# A helical minibinder against an HD-GYP domain-containing protein

The target is an HD-GYP domain-containing protein from Planctomycetia, possibly a single domain of a longer chain.

Target sequence: MRVGVADMTRTPMPPSLRPATHPVPSSPVRVLTDLCGQMFRDILLFSPGYAGRLGRYIRALASAAPDKGQHSRLKDDQYLNLLETVAPLHDIGMMAVPQAIIHKPGVLDPHERLVIQTHPVMGSEWVKATASNCPSEMPVLSLAGEVIQSHHERWDGGGYPDGSAEDQIPLAARVVSLVSVYDALRSRRPYRPALSHARVIRMMINESVGQFDPVLVAALMNAAPRFEKTYQSPPDCISSN

The starting binder has 78 residues: MRDPVEFLKELAEKYKKGEVTEEDIEELKKLDYTTSDPEDIAEQLIEIGEENKDALKFIFKEYPPLFFSTIARLASRQ

Predicted starting complex, target first:
Amino acid sequence: MRVGVADMTRTPMPPSLRPATHPVPSSPVRVLTDLCGQMFRDILLFSPGYAGRLGRYIRALASAAPDKGQHSRLKDDQYLNLLETVAPLHDIGMMAVPQAIIHKPGVLDPHERLVIQTHPVMGSEWVKATASNCPSEMPVLSLAGEVIQSHHERWDGGGYPDGSAEDQIPLAARVVSLVSVYDALRSRRPYRPALSHARVIRMMINESVGQFDPVLVAALMNAAPRFEKTYQSPPDCISSN
Amino acid sequence: MRDPVEFLKELAEKYKKGEVTEEDIEELKKLDYTTSDPEDIAEQLIEIGEENKDALKFIFKEYPPLFFSTIARLASRQ
């Protein structure tokens, strides 16, 4: 059994508070993706503004990444727009996991772990079913499928569902894996308190050997102040109208 | 066939009253959502979820492709 820096299968924290601030009204697509992510907030970190935070982490990481090889895709604004849209959906397949397993207190047995680990495939199958009826939307649906299927793969090949390694893992999934782990570790869980920014950065850079794309880890080192600012900021607001 | 936006509104009201039928679920899955702008569909789904998240969860669980196609159509327009 392999345990990374963030074990996303832990019992999620109950929602406790609404933001006190005025969230920035987002386009309908962003609001809908945030609501879809929130539909299973009992499982993971689904607070208002989650989709917005993921998007800002993605932008910060992309800005710090080198314009070389596969990572040059992170300099493509259209690609980043699509990635921001689909990133909050990475765990949507958890909707197919039995509630009794999701809400079980304590340690999951090996069978329950395997059931949890089906969520990438379950979610990506919904996207495939959608794509067969929506060929003109294939660029977005293909990207969503990559993120959903592969966001639990590890750079060293020790992840799931396919055990893909290194650049066999779609770049989109490598990005979403990193940014979602940062946000998860910064957030309070029933089984642990929220970790400080400095602690999370040290864990992800120094203690997550083999989990993340090394180029993205290097980018995170430079993007870290923007990650901290993003986590502490209220959701975007368009009150300037 | 019915306007998708009005159908979704009516379906959510039936859900709140416990009056959803098997025929309603079949119509959810067979309706041609391309006859409405994806912005209008998204706004209706958002309104449903803001009023009653369980109604939105019900719609998602019965027909997940509605959500993915709407999101994809919106994203493709930029």
């Amino acid at each position: 059994m392999r345990v990374g820096v963030a074990d996303m299968t832990r019992t999620p924290m109950p929602p406790s508070l609404r933001p006190a601030t005025h969230p920035v009204p987002s386009s309908p697509v962003r609001v809908l993706t945030d609501l879809c992510g929130q539909m299973f907030r009992d499982i993971l970190l689904f607070s208002p503004g989650y989709a917005g935070r993921l998007g800002r982490y993605i932008r910060a990481l992309a800005s710090a990444a080198p314009d070389k090889g596969q990572h040059s895709r992170l300099k493509d604004d259209q690609y980043l727009n699509l990635l921001e849209t689909v990133a909050p959906l990475h765990d949507i397949g958890m909707m197919a996991v039995p509630q009794a397993i999701i809400h079980k207190p304590g340690v999951l047995d090996p069978h329950e772990r395997l059931v949890i680990q089906t969520h990438p495939v379950m979610g990506s199958e919904w996207v495939k079913a959608t794509a067969s009826n929506c060929p003109s939307e294939m660029p977005v649906l293909s990207l969503a499928g990559e993120v959903i299927q592969s966001h639990h793969e590890r750079w060293d090949g020790g992840g799931y569902p396919d055990g893909s390694a290194e650049d066999q893992i779609p770049l989109a999934a490598r990005v979403v894996s990193l940014v979602s782990v940062y946000d998860a570790l910064r957030s309070r869980r029933p089984y642990r308190p929220a970790l400080s920014h400095a602690r999370v950065i040290r864990m992800m850079i120094n203690e997550s050997v083999g989990q993340f794309d090394p180029v993205l880890v290097a980018a995170l080192m430079n993007a870290a102040p923007r990650f901290e600012k993003t986590y502490q900021s209220p959701p975007d607001c368009i009150s300037s109208n | 066939m019915r306007d998708p936006v009005e159908f979704l509104k009516e379906l959510a009201e039936k859900y709140k009253k416990g009056e959803v039928t098997e025929e309603d679920i079949e119509e959810l899955k067979k309706l041609d959502y391309t006859t409405s702008d994806p912005e209008d569909i998204a706004e209706q789904l958002i309104e449903i979820g803001e009023e009653n998240k369980d109604a939105l969860k019900f719609i998602f669980k019965e027909y997940p492709p509605l959500f993915f196609s709407t999101i994809a159509r919106l994203a493709s327009r930029q």

The site on the target is largely helical and hydrophobic. It runs from Pro28, Val31 and Leu32, past Met39, across Leu89, Ile92, Met95 and Trp126, to Glu137, Val140 and Leu141. The binder meets it with helices 3, 4 and 5. All structures and binding outcomes here are computational estimates, and none has been measured. Each step makes one or more replacements in the best design so far, initially the starting binder.

## The surface around target Trp126

In step 1, p.Phe60Trp moves predicted binding sharply downward. In helix 4, either ring touches target Met39, Ile92, Met95 and Trp126, but with tryptophan the pose shifts and binder Ile46 loses target Val31 and Leu32. The larger ring probably fits only by displacing the binder.

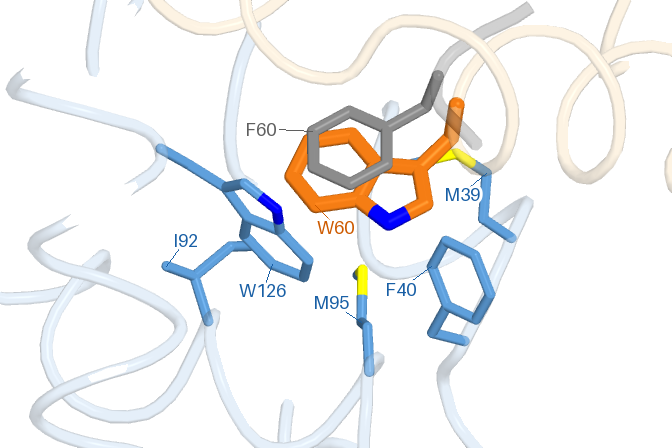
The p.Phe60Trp replacement near Met39, Met95 and Trp126, with the old side chain gray, the new one orange and target residues blue. Throughout, dashed lines are the polar contacts of just the one model drawn; the description keeps to bonds found in a majority of the models.

Step 2 compares p.Ile71Val/p.Ala72Asp/p.Ala75Asn with the starting binder, which keeps a large predicted advantage. The original helix 5 residues cover target Leu32, Leu89, Glu137, Val140 and Leu141, whereas the variant cannot be placed reliably. Polar groups on this greasy surface and a like charge beside Glu137 are plausible causes, but the replacements cannot be judged separately.

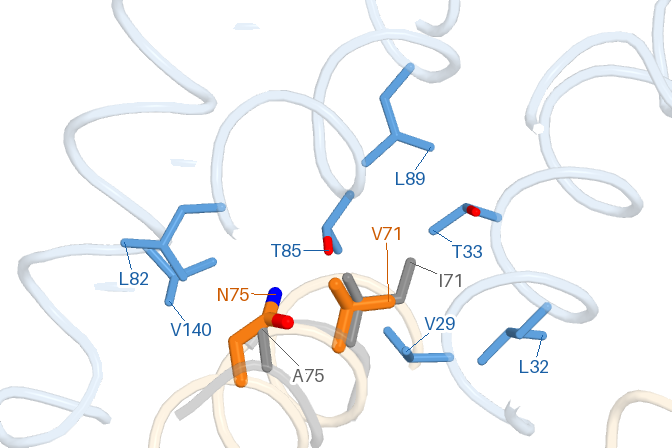
The p.Ile71Val and p.Ala75Asn replacements, overlaid on the earlier pose, near target Leu32, Leu89 and Val140.

The model says that step 3, p.Phe68Asn, greatly weakens the interface. Binder Phe68 nestles among target Leu89, Ile92, Trp126, Val127 and Thr130. Asparagine yields no dependable pose, presumably because a small amide cannot fill this hydrophobic pocket.

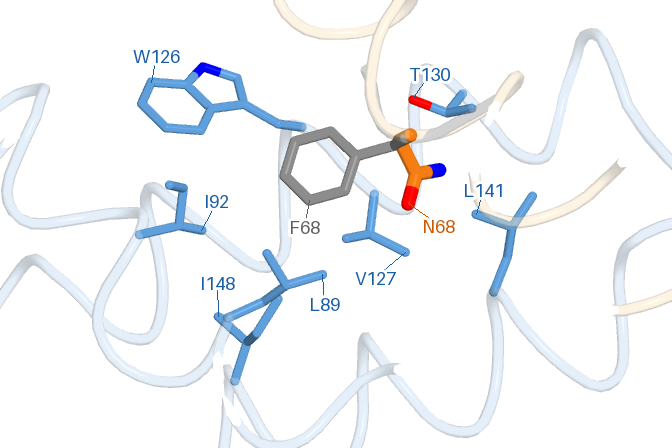
The p.Phe68Asn replacement, overlaid on the earlier pose, near target Ile92, Trp126 and Val127.

For predicted binding, p.Ala72Lys in step 4 is very harmful. Binder Ala72 lies against target Glu137, Val140 and Leu141. Although lysine could in principle pair with the glutamate, no convincing complex emerges, suggesting that space is tight here.

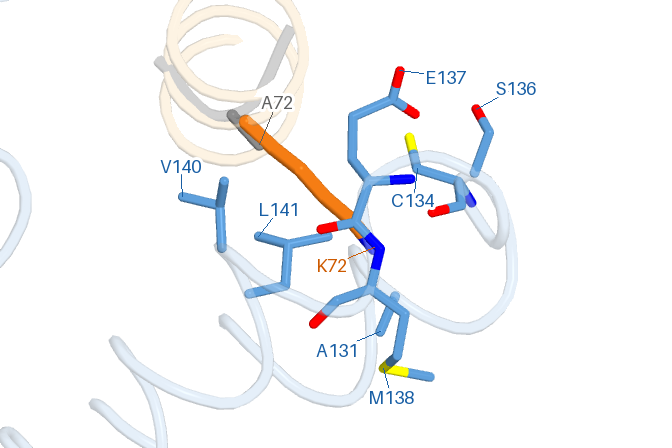
The p.Ala72Lys replacement, overlaid on the earlier pose, near target Glu137, Val140 and Leu141.

In step 5, p.Pro64Leu lowers modelled binding. Binder Pro64 touches target Trp126, and leucine also reaches Ile92 and Met95. Binder Phe60 loses those same partners, so the leucine appears to compete with its neighbor.

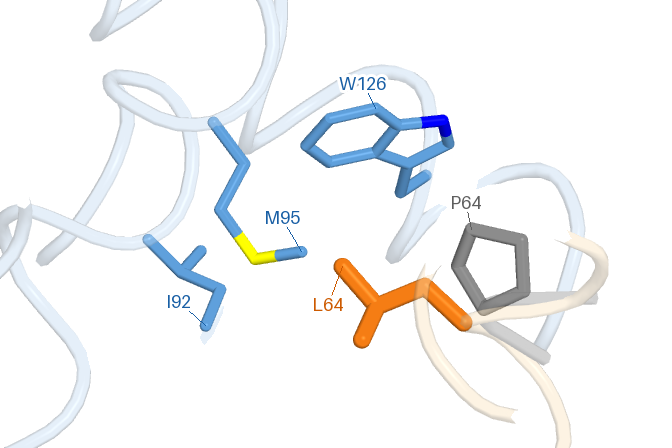
The p.Pro64Leu replacement beside target Ile92, Met95 and Trp126.

Step 6 sets p.Phe67Asn against the starting binder, and the prediction strongly favors the latter. Binder Phe67 rests on target Leu32 and Cys36, while asparagine leaves the pose uncertain. Loss of hydrophobic cover is the likely reason.

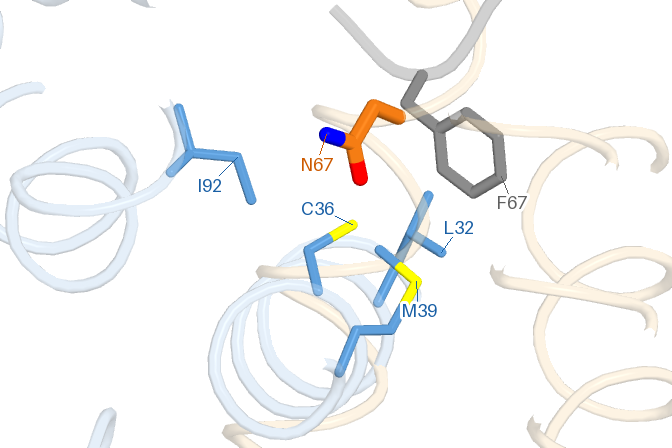
The p.Phe67Asn replacement, overlaid on the earlier pose, near target Leu32 and Cys36.

According to the model, p.Phe68Ser in step 7 severely weakens the interface. No reliable pose is found, and serine would leave most of the pocket beside target Trp126 empty.

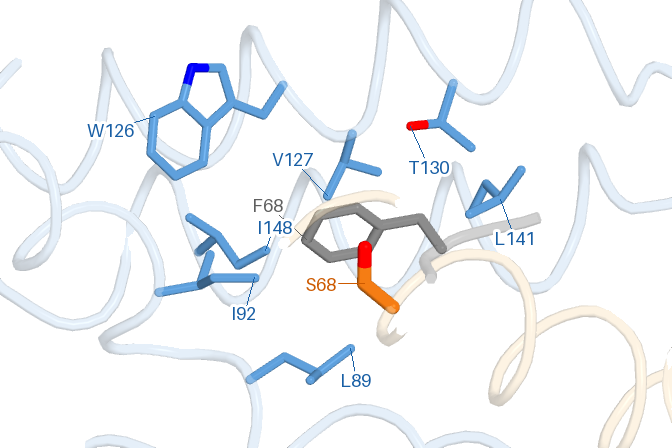
The p.Phe68Ser replacement near target Leu89, Trp126 and Val127.

Step 8, p.Phe68Gln, is highly detrimental to predicted binding. Glutamine reaches farther than serine or asparagine, yet the placement is again uncertain. Length evidently does not substitute for a broad nonpolar ring.

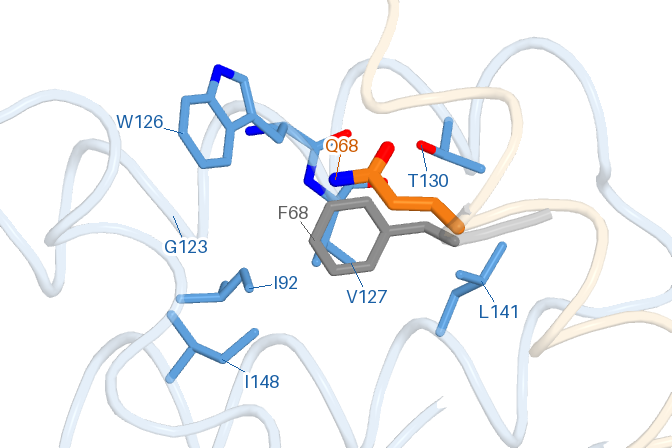
The p.Phe68Gln replacement, overlaid on the earlier pose, near target Ile92, Trp126 and Leu141.

## The patch around target Leu32

In step 9, p.Ile46Met moves computed binding neither clearly up nor down. In helix 3, isoleucine touches target Val31, Leu32 and Leu35, while methionine keeps only Leu35 and binder Phe67 gains target Met39. The patch seems to accommodate another flexible hydrophobic chain, but Ile46 stays.

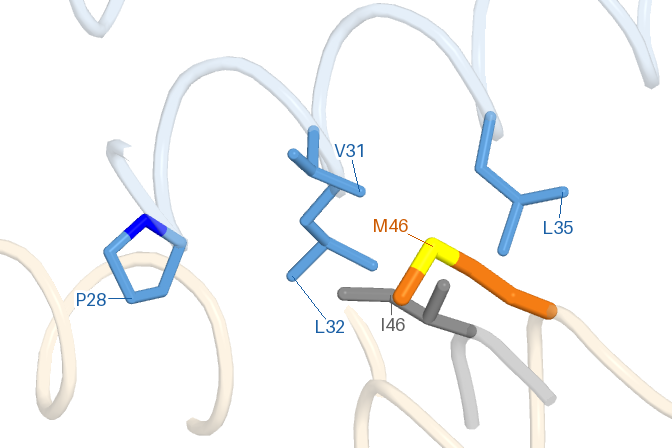
The p.Ile46Met replacement near target Val31, Leu32 and Leu35.

Step 10 compares p.Glu43Lys/p.Leu45Ala/p.Leu74Glu with the starting binder, which holds a wide predicted lead. Binder Lys43 meets target Pro28 more fully than glutamate does, and binder Ala45 still reaches target Leu32. Binder Glu74 keeps target Val29 but loses Pro28, and binder Lys57 leaves target Met39. Reduced hydrophobic cover may explain the result, though no replacement is isolated.

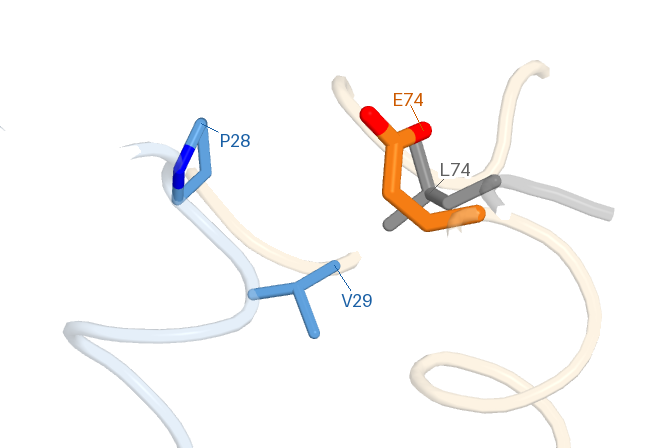
The p.Leu74Glu replacement beside target Pro28 and Val29.

The model finds that step 11, p.Ile46Trp/p.Lys57Phe/p.Ser69Trp, greatly weakens the interface. Binder Trp46 loses target Leu32, and binder Phe57 trades a hydrogen bond to the target Met39 backbone for contact with Phe40. Binder Trp69 leans on target Thr130 and Cys134, which serine only grazes. The rings may be too bulky together, but their individual effects are unknown.

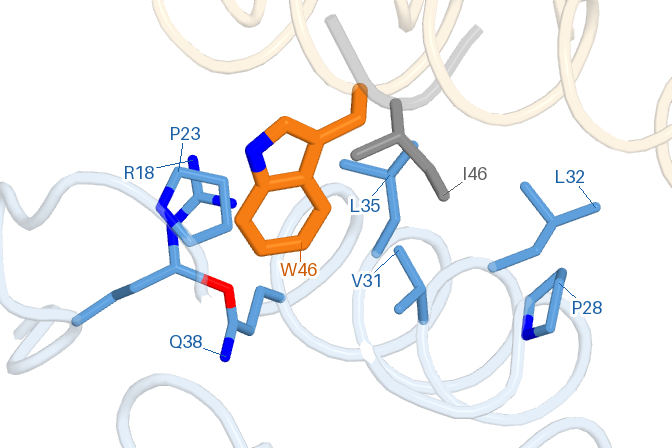
The p.Ile46Trp replacement near target Val31, Leu32 and Leu35.

For predicted binding, p.Leu45Asn in step 12 is very damaging. Binder Leu45 touches target Leu32, whereas asparagine finds no lasting partner. The pose shifts and binder Ile46 loses target Val31 and Leu32, so the leucine may help seat helix 3.

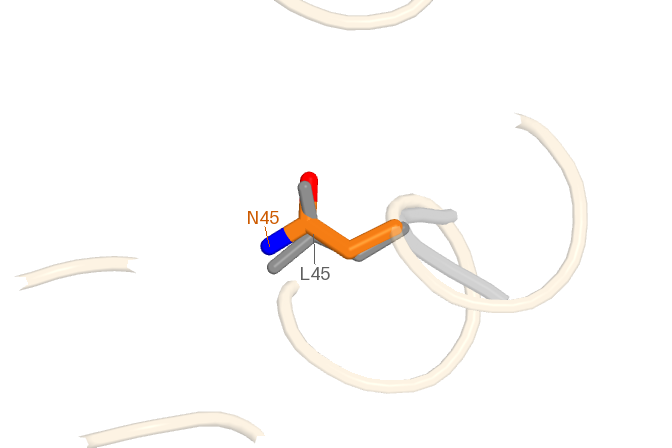
The p.Leu45Asn replacement, with the old binder overlaid on the new pose and no target residue near enough to draw.

## Helix 5 and its target partners

In step 13, p.Arg73His moves modelled binding downward. Both residues touch target Glu137, and binder Ser76 even gains a hydrogen bond to it. The contacts do not explain the decline, although mostly neutral histidine would complement the acid less well than arginine.

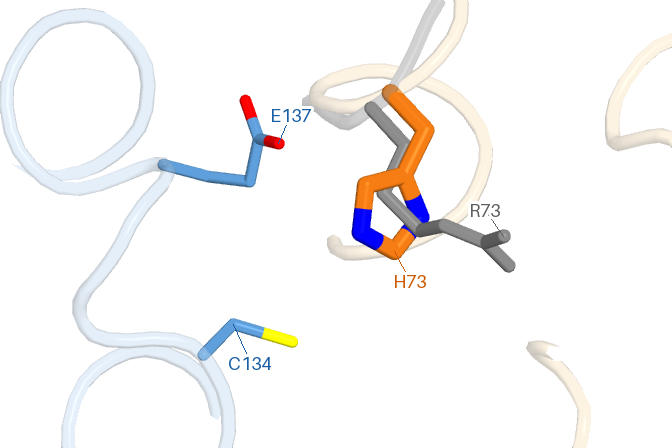
The p.Arg73His replacement near target Cys134 and Glu137.

Step 14 weighs p.Phe68Pro against the starting binder, which is predicted to bind far better. No trustworthy pose results. Like the other replacements here, proline removes the ring from the pocket beside target Trp126, and it may also distort the helix.

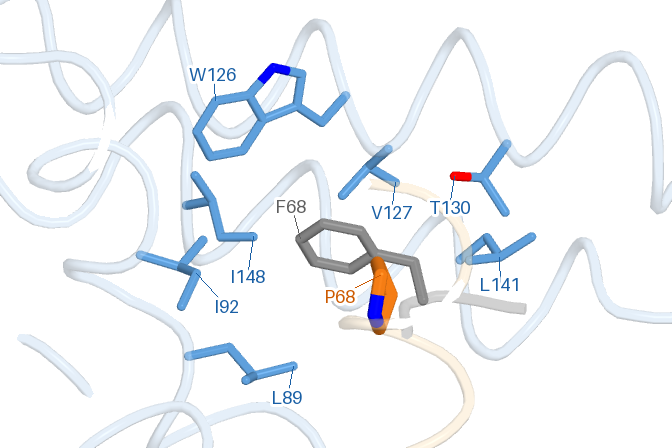
The p.Phe68Pro replacement, overlaid on the earlier pose, near target Ile92, Trp126 and Val127.

## The edge near target Met39 and Met95

The model says that step 15, p.Tyr15Phe/p.Lys57Arg/p.Lys61Tyr, strengthens the interface, and this variant becomes the best design so far. Binder Arg57 stays against target Met39, exchanging lysine's backbone hydrogen bond for a salt bridge with target Asp42. Binder Tyr61 keeps contact with target Met95 and adds a hydrogen bond to its backbone. Binder position 15, in helix 1, has no steady target contact before or after. The new polar links may help, but the pose also shifts, and no single replacement can take the credit.

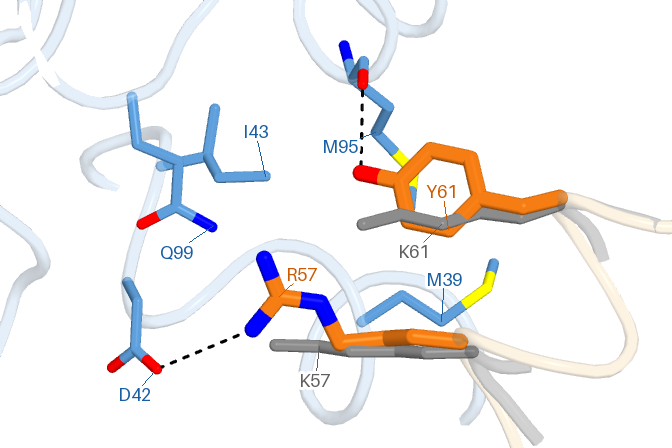
The p.Lys57Arg and p.Lys61Tyr replacements near target Met39, Asp42 and Met95.

Step 16, p.Arg57Phe, is harmful to predicted binding relative to this new design. The ring touches target Met39, Phe40 and Met95, but the salt bridge disappears, as does the hydrogen bond from binder Tyr61. This edge seems to suit a long, basic side chain, so Arg57 stays.

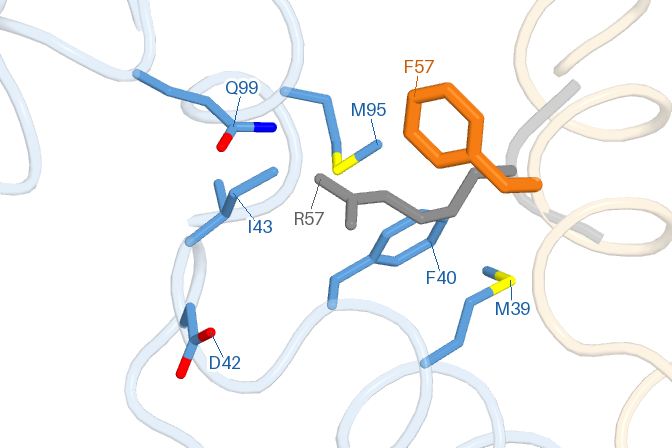
The p.Arg57Phe replacement near target Met39, Phe40, Asp42 and Met95.

## The periphery near target Asn133 and Cys36

In step 17, p.Thr34Lys moves predicted binding upward and is carried forward. Threonine in this binder loop has no lasting target contact, and lysine only brushes target Asn133. The pose shifts, bringing binder Glu39 and Ile46 onto target Pro28 and returning Ile46 to target Leu32, at the expense of other helix 3 contacts. The benefit may be indirect, since the lysine's own contact explains little.

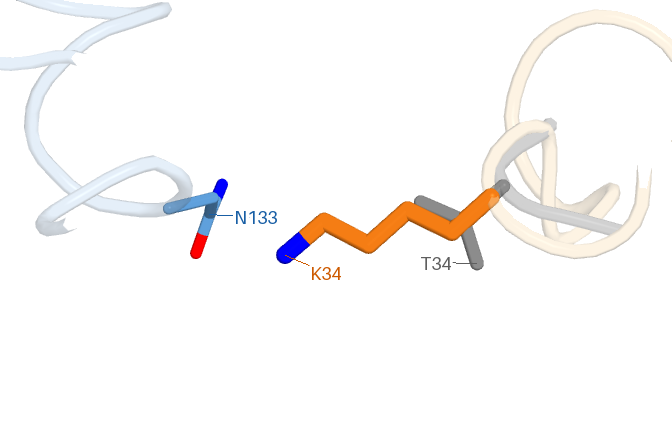
The p.Thr34Lys replacement near target Asn133.

Step 18 compares p.Ala12Gly/p.Lys34Thr/p.Phe67Val with the best design so far, which retains a large predicted advantage. Binder position 12 makes no steady target contact, though glycine may loosen its helix. Binder Thr34 undoes the preceding gain, and binder Val67 scarcely reaches target Cys36, on which phenylalanine rests. Any of these could contribute.

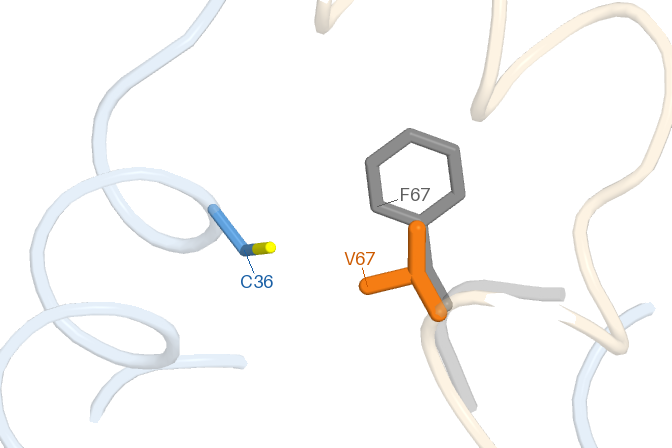
The p.Phe67Val replacement beside target Cys36.

## The resulting complex

The best design overall comes from step 17 and carries p.Tyr15Phe/p.Thr34Lys/p.Lys57Arg/p.Lys61Tyr. It is predicted to bind far better than the starting binder, with a confidently modelled interface.

Final sequence: MRDPVEFLKELAEKFKKGEVTEEDIEELKKLDYKTSDPEDIAEQLIEIGEENKDALRFIFYEYPPLFFSTIARLASRQ

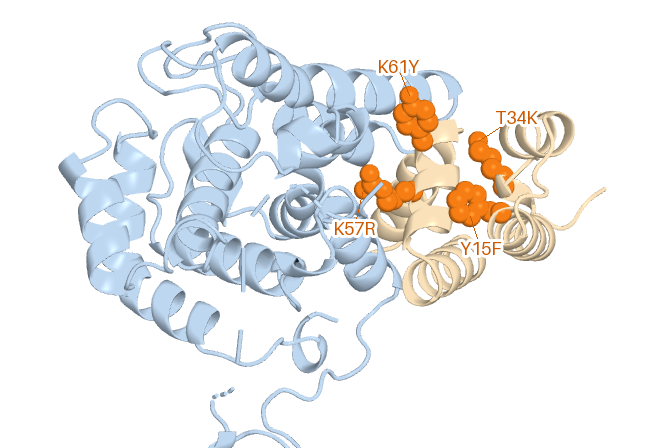
The whole final complex, with the target pale blue, the binder pale orange and side chains that differ from the start as orange spheres.

## What the target wants from a binder

The predictions favor a closely fitted hydrophobic center. Binder Phe68 occupies the pocket formed by target Ile92, Trp126, Val127 and Thr130, flanked by binder Phe60 at target Met39 and Met95 and binder Phe67 at target Cys36. Compact residues suit binder positions 64 and 72. Near target Leu32, the model favors leucine at binder position 45 and accepts isoleucine or methionine at 46. Binder Ile71, Leu74 and Ala75 extend the nonpolar face, although they are tested only in combinations.

At the edges, the predictions favor arginine at binder position 73, beside target Glu137, and lysine in the loop at 34. They also prefer arginine to phenylalanine at 57. In the final model, that arginine hydrogen-bonds to the target Met39 backbone, while the Asp42 salt bridge and the Tyr61 hydrogen bond of step 15 are no longer evident.

The predictions argue against polar replacements at binder positions 45, 67 and 68, proline at 68, and the larger side chains tried at 60, 64 and 72. An added contact is best judged alongside what it displaces elsewhere in the interface.